# Mutating a minibinder against a DUF5069 domain-containing protein

Target, a DUF5069 domain-containing protein from a Verrucomicrobiota bacterium: MRSLIVEIVSFCVAIPPFRVRLAFRVHHSLRDVRQVVIFLMNKKGKDLTKEPPRSPKTRVGGYAILGRTIDKCRALLWGNIGEYHFDCPLDNMLFGFKGIKGDDFKAFVETGASDDEIARWVDRNGAPKSEEEKWAWSEETLKVNPYQDPEKRDWYVEQLQPLGLDPKTTPLFDWLETDDKVSYKKAA

Starting minibinder: MKKTAEEKALDEFIDRFVPENLKEEAKKARKEGKIKKFIKRLGKDYGYALVKKYKKLLERVKKEEKQ

Structure prediction before any mutation:
């Protein structure tokens, strides 16, 4: 026998428009029920007040940054983004590469889309990119190092010294990954 | 009752340079005395260019107070 959860989700998905309108007036607003359905139909995003988003090195659908952008977007929508920012310049490296807008991306994530569905949406929207172009772009983003810009160098040294990292050889994404881990380190 | 140099610089920074979507967060950090924490996170998410603008404002305000 299938679980009650599977039956409930199947029932909610199958509700005709007229029945949905009536049922929502009796119990909850349409937005309240939609939020519950999104929660039931999609994996709960990370609570970024308790654990970090995925590293910007993590690829989803062949795109670096995307996994981190998804985690921040879900946390924003769910109200648990903490001190992180969605649609920041890092996210806009990806959005700029594809010629998509952060607001359109957020609207699609809000539908409860999975990681794979989001990656396919990114593929289909904006400028078309081959798998080779996605790979090459992703490899280039992993190499970005603020130490190479004389204006940023002293600041970058200041950020990396407390972490014991060598700013000359530590790319931006490695710093962000390490800083995330340290920021959530639990007391012993 | 007088604002500190950091508070004056942050108020101008919020008005001129902080993206609209971050202004309420910046005001909250100011009220809670978490200016340094906010600026550090901003550097991670928005890069040094934005942080540099705050630092320049702070330097200017401090010079004006010393005459």

Nothing was measured in a lab: every structure was predicted by computer, and each effect was judged from those predictions.

## Step 1: D45E

D45E ranked higher than the starting design and became the template. In binder helix 3, Asp45 had hydrogen-bonded to target His85 and packed against His85 and Cys88. Glu45 kept the bond to the His85 backbone and lay against Tyr84 and His85, so its extra length may have suited this target loop. Binder Lys44 also gained a salt bridge to target Asp180, while binder Glu25 and Lys37 lost some packing.

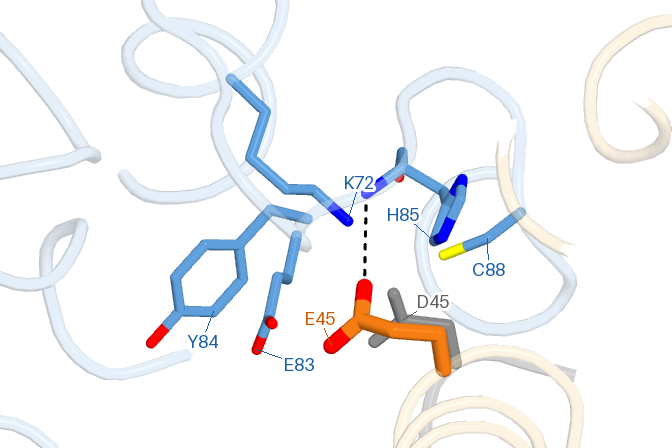
D45E near target Lys72, Tyr84 and His85, with the old side chain gray, the new one orange and target residues blue. Here and below, any dashes link polar atoms that lie close in one sampled model; some don't hold up in repeat predictions, and the text doesn't count them.

## Step 2: R41Y and E45I

R41Y with E45I ranked far lower, and the template stayed. No reliable binding pose emerged. In helix 3, Arg41 had formed a salt bridge with target Glu83, which tyrosine cannot do, and isoleucine has no side-chain group to replace Glu45's hydrogen bond to His85. Either loss could have been responsible.

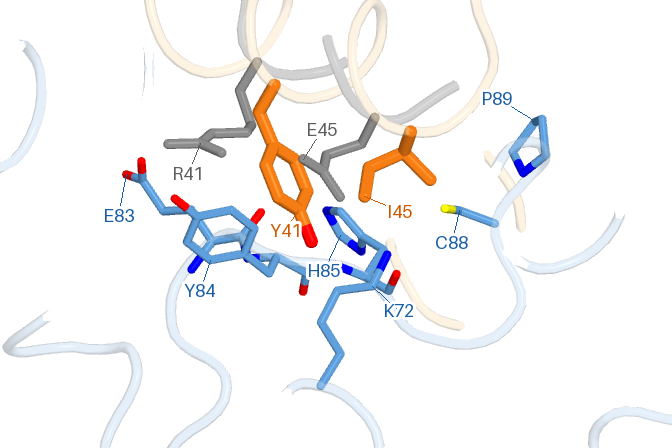
R41Y and E45I laid onto the template's pose, near target Glu83, Tyr84 and His85.

## Step 3: L22I and E45D

Together, L22I and E45D were predicted to impair binding severely and were dropped. Leu22, in helix 2, had rested against target His85, but the variant could not be placed with confidence. Asp45 had supported a pose in the starting design, so shortening that side chain was probably not the whole explanation.

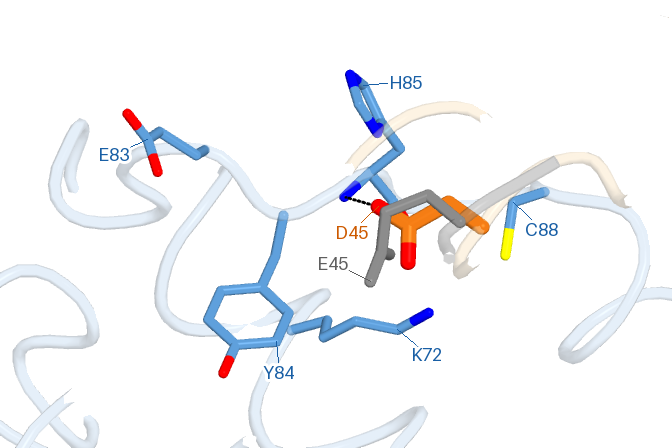
E45D near target Tyr84, His85 and Cys88.

## Step 4: K37L and E45K

Predicted affinity fell sharply with K37L and E45K, so neither was kept. The pose became uncertain. Leucine removed the charge behind Lys37's salt bridge from helix 3 to target Glu83. Lysine at 45 could not accept a hydrogen bond from the His85 backbone, and target Lys72 may have repelled it.

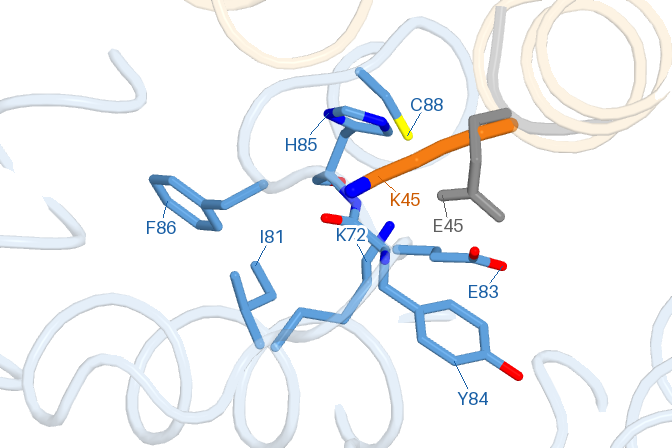
E45K laid onto the template's pose, near target Lys72, Tyr84 and His85.

## Step 5: V18L and A49E

V18L with A49E was predicted to be advantageous, and the pair entered the template. Binder position 18, in a loop, made no lasting target contact before or after. Glu49, in helix 4, came close to the like-charged target Glu151, which Ala49 had not engaged. Binder Lys52 now packed against Glu151 and may have offset the repulsion, but the contacts did not clearly explain the gain.

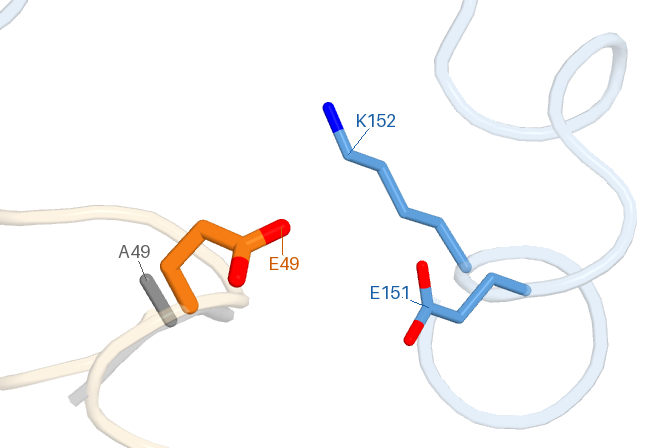
A49E near target Glu151 and Lys152.

## Step 6: K40L

K40L ranked far worse and was discarded. Lys40, in helix 3, had only grazed target Gln159, yet leucine left the binder without a dependable pose. So faint a contact did not explain the drop, although a positive charge may have been useful near this largely acidic surface.

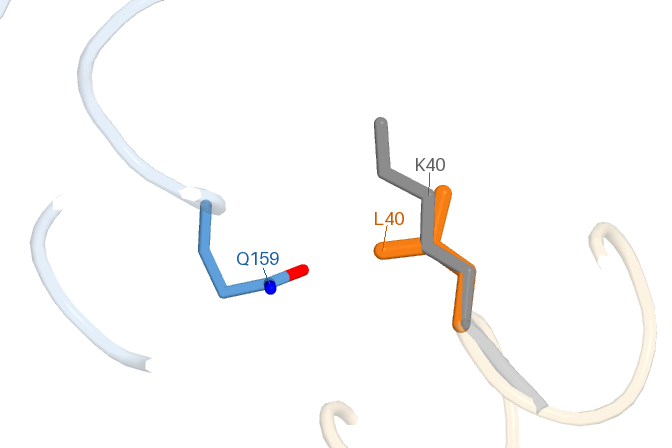
K40L laid onto the template's pose, near target Gln159.

## Step 7: R41H and K55H

The combination of R41H and K55H was predicted to be very damaging, and the template was unchanged. Arg41 had paired with target Glu83, and Lys55, in helix 4, with target Glu158. Histidine is shorter and mostly neutral, making it an unlikely substitute in either salt bridge. With no trustworthy pose, the effects could not be separated.

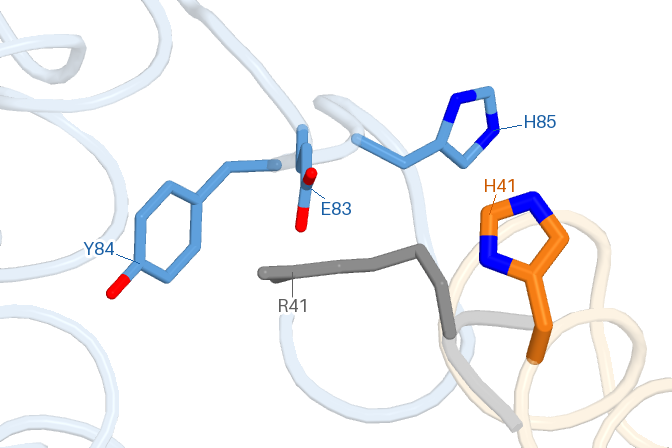
R41H near target Glu83, Tyr84 and His85.

## Step 8: K52E

K52E decreased predicted affinity and was not retained. From helix 4, Lys52 had packed against target Glu151 and formed a salt bridge with it. Glu52 made no stable target contact, and binder Glu49 also drew away from Glu151. Reversing the charge likely turned attraction into repulsion.

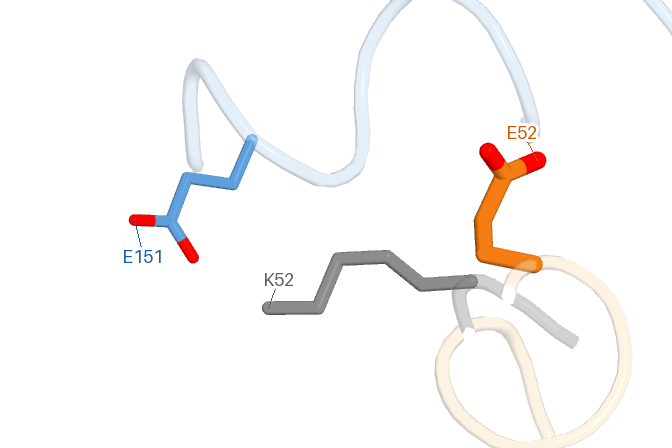
K52E near target Glu151.

## Step 9: R16E and R41Q

With R16E and R41Q, predicted affinity increased, and this variant became the template. Position 16, in helix 1, stayed clear of the target. Gln41 gave up arginine's salt bridge to target Glu83 but packed against both Glu83 and Tyr84. Binder Glu25, Lys37 and Lys40 gained packing on target His85, Glu83 and Asp179, respectively, while Lys52 lost its packing on Glu151. The smaller glutamine may have let helix 3 settle closer, though R16E could also have contributed.

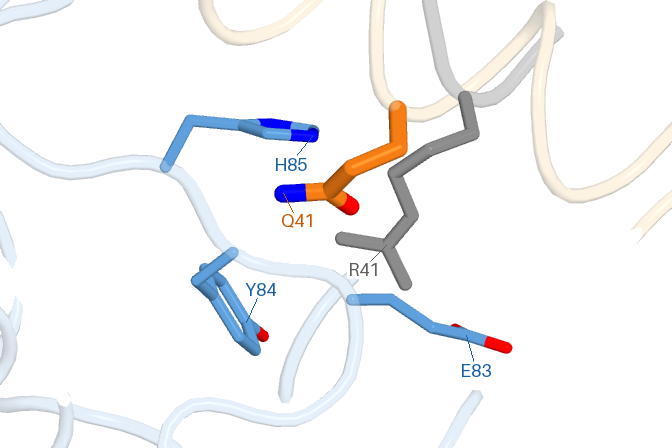
R41Q near target Glu83, Tyr84 and His85.

## Step 10: Y46F and K52R

Y46F with K52R ranked below the template and was set aside. Phe46, in helix 3, preserved tyrosine's packing against target His85, Cys88 and Pro89. Arg52 lost the salt bridge to target Glu151 despite keeping a positive charge. That was the more visible cost, but a role for the missing tyrosine hydroxyl was not excluded.

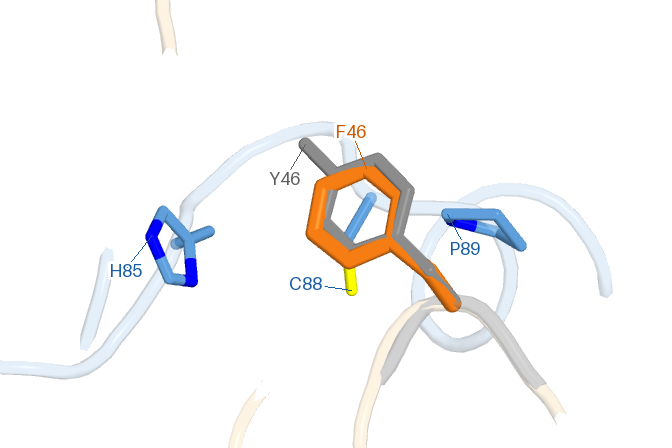
Y46F near target His85, Cys88 and Pro89.

## Step 11: L22K and E45R

L22K and E45R together were predicted to impair binding greatly, leaving the template in place. No convincing pose remained. In the template, Glu45 now had a salt bridge to target Lys72, hydrogen bonds to His85, a backbone hydrogen bond with Leu90, and packing against Tyr84, His85 and Cys88. Arginine probably fitted this site poorly and repelled Lys72, while Lys22 put a charge where leucine had covered His85.

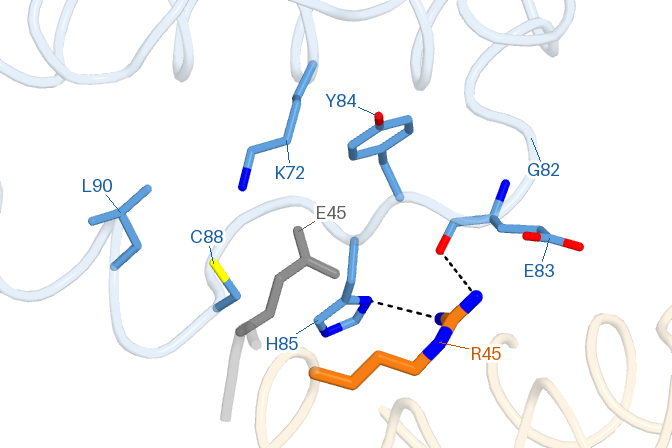
E45R near target Lys72, Tyr84, His85 and Leu90.

## Step 12: L10I

L10I ranked lower and was not carried forward. Neither side chain at this helix 1 position had a persistent target contact, but binder Lys40 lost its packing on target Asp179. Isoleucine branches closer to the backbone and may have disturbed the binder's own packing.

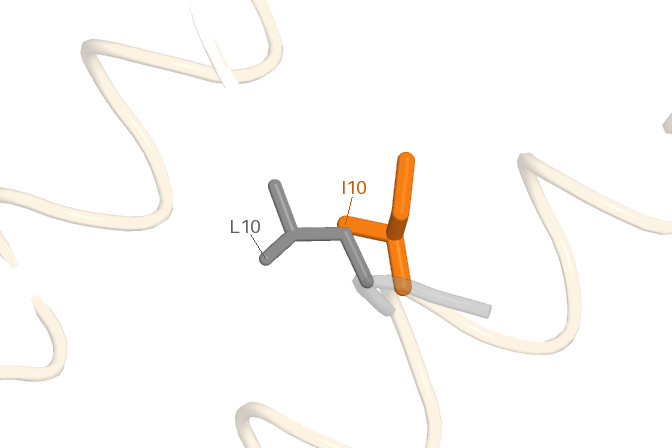
L10I, with no target residue close enough to be drawn.

## Step 13: K34L and K44A

A large decrease in predicted affinity followed K34L and K44A, and both were dropped. The variant had no well-defined pose. In helix 3, Lys34 had merely brushed target Glu83. Lys44, although close to the positive target Arg68, had packed against Trp175, Leu176 and Asp179 and formed salt bridges with Asp179 and Asp180. Alanine lacks both the reach and the charge, making K44A the likelier cause.

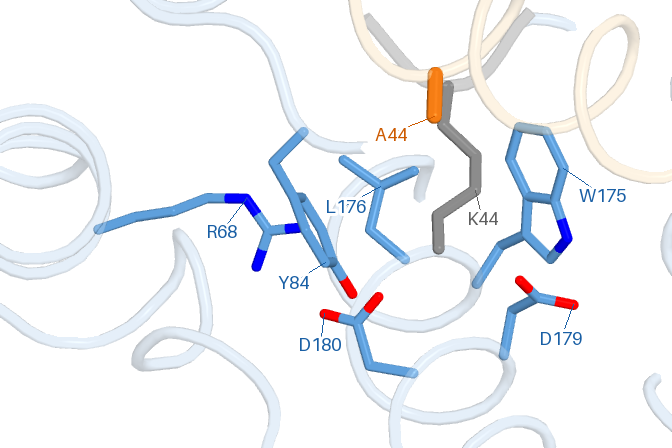
K44A laid onto the template's pose, near target Trp175, Asp179 and Asp180.

## Step 14: K44R and E49R

K44R paired with E49R ranked much worse, so the template stood. Arg44 kept the charge that suited target Asp179 and Asp180, and Arg49 removed the like-charge pairing with target Glu151, yet no reliable pose was found. Charge matching alone did not explain this. Arginine's broader tip may have crowded the site at 44, or Arg49 may have repelled target Lys152.

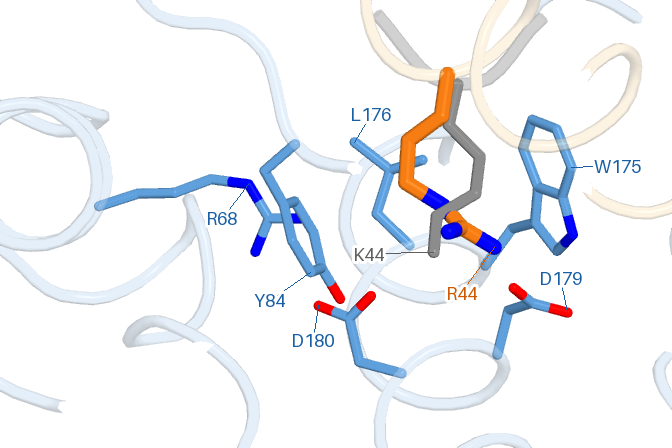
K44R laid onto the template's pose, near target Arg68, Asp179 and Asp180.

## Step 15: E45Q and V51I

E45Q with V51I was predicted to be strongly damaging and was not adopted. In helix 4, Ile51 packed against target Trp155, which valine had scarcely reached. Gln45 still lay against Tyr84 and His85 and bonded to the His85 backbone, but lost the Lys72 salt bridge and the links to Cys88, Leu90 and the His85 side chain. Binder Glu25, Lys40 and Gln41 also lost packing. Since glutamine is close to glutamate in shape, the missing charge was a plausible cause, though it was not tested alone.

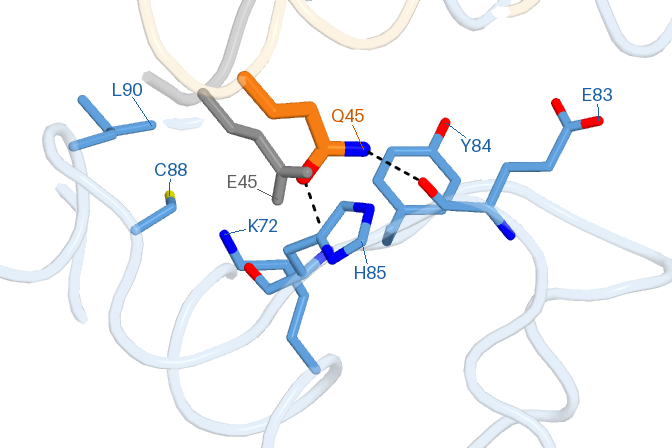
E45Q near target Lys72, His85, Cys88 and Leu90.

## Step 16: Q41K

Q41K ranked far below the template and was discarded. Lys41 packed against target Glu83 and His85 instead of Glu83 and Tyr84, and formed no salt bridge. Binder Glu25, Lys37 and Lys40 lost the packing gained in step 9. Earlier templates had accommodated arginine here, so fit probably mattered more than charge alone.

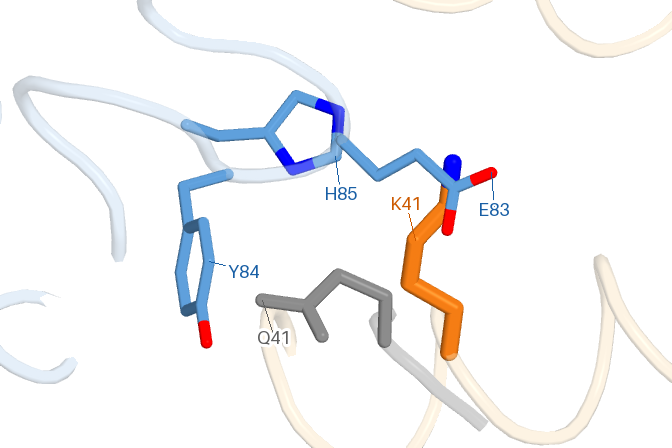
Q41K near target Glu83, Tyr84 and His85.

## Step 17: K55A

K55A was predicted to be tolerated, ranking about level with the template, which kept its lysine. Ala55 lost the salt bridge to target Glu158 and made no other lasting contact. That bridge apparently added little, perhaps because water competes well for charges at an interface's edge.

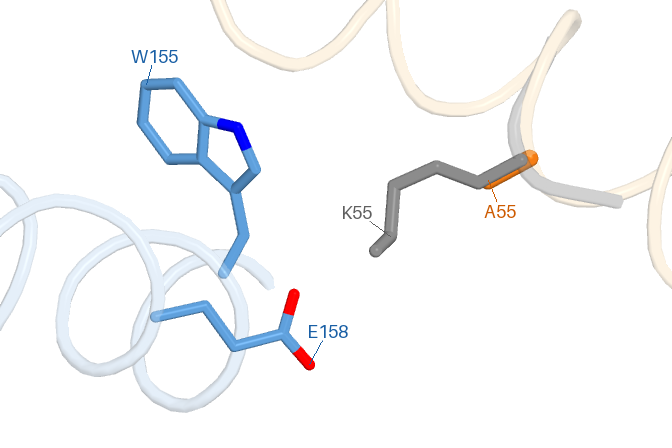
K55A near target Trp155 and Glu158.

## The resulting design

The best design came from step 9 and carried R16E, V18L, R41Q, D45E and A49E. It ranked far higher than the start, with a confidently predicted interface.

Final sequence: MKKTAEEKALDEFIDEFLPENLKEEAKKARKEGKIKKFIKQLGKEYGYELVKKYKKLLERVKKEEKQ

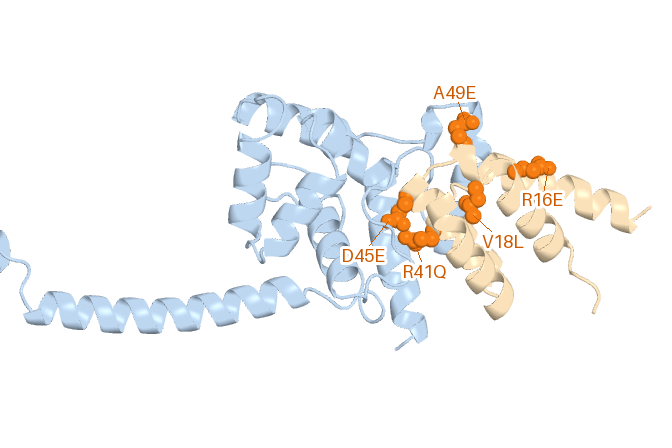
The final complex, with the target pale blue, the binder pale orange and side chains that differ from the start as orange spheres.

## What this target wants from a binder

The predictions favored an interface centered on binder helix 3. Glutamate was preferred at 45, where it met target Lys72 and the loop around His85. Glutamine at 41 packed against Glu83 and Tyr84, and lysines at 37, 40 and 44 paired with the target's acidic Glu83, Asp179 and Asp180. Binder Leu22, Glu25 and Tyr46 surrounded His85, though their individual contributions were not isolated.

In helix 4, the predictions favored lysine at 52, opposite target Glu151, whereas Lys55 appeared dispensable. Tyr48, never mutated, lay against target Glu151, Lys152 and Trp155.

The predictions argued against leucine at 40, lysine at 41, glutamate at 52 and isoleucine at 10. Every variant that replaced Glu45 or Lys44 also ranked far lower, although each carried a second mutation. Keeping a residue's charge, or mutating away from the interface, did not guarantee that predicted binding would hold.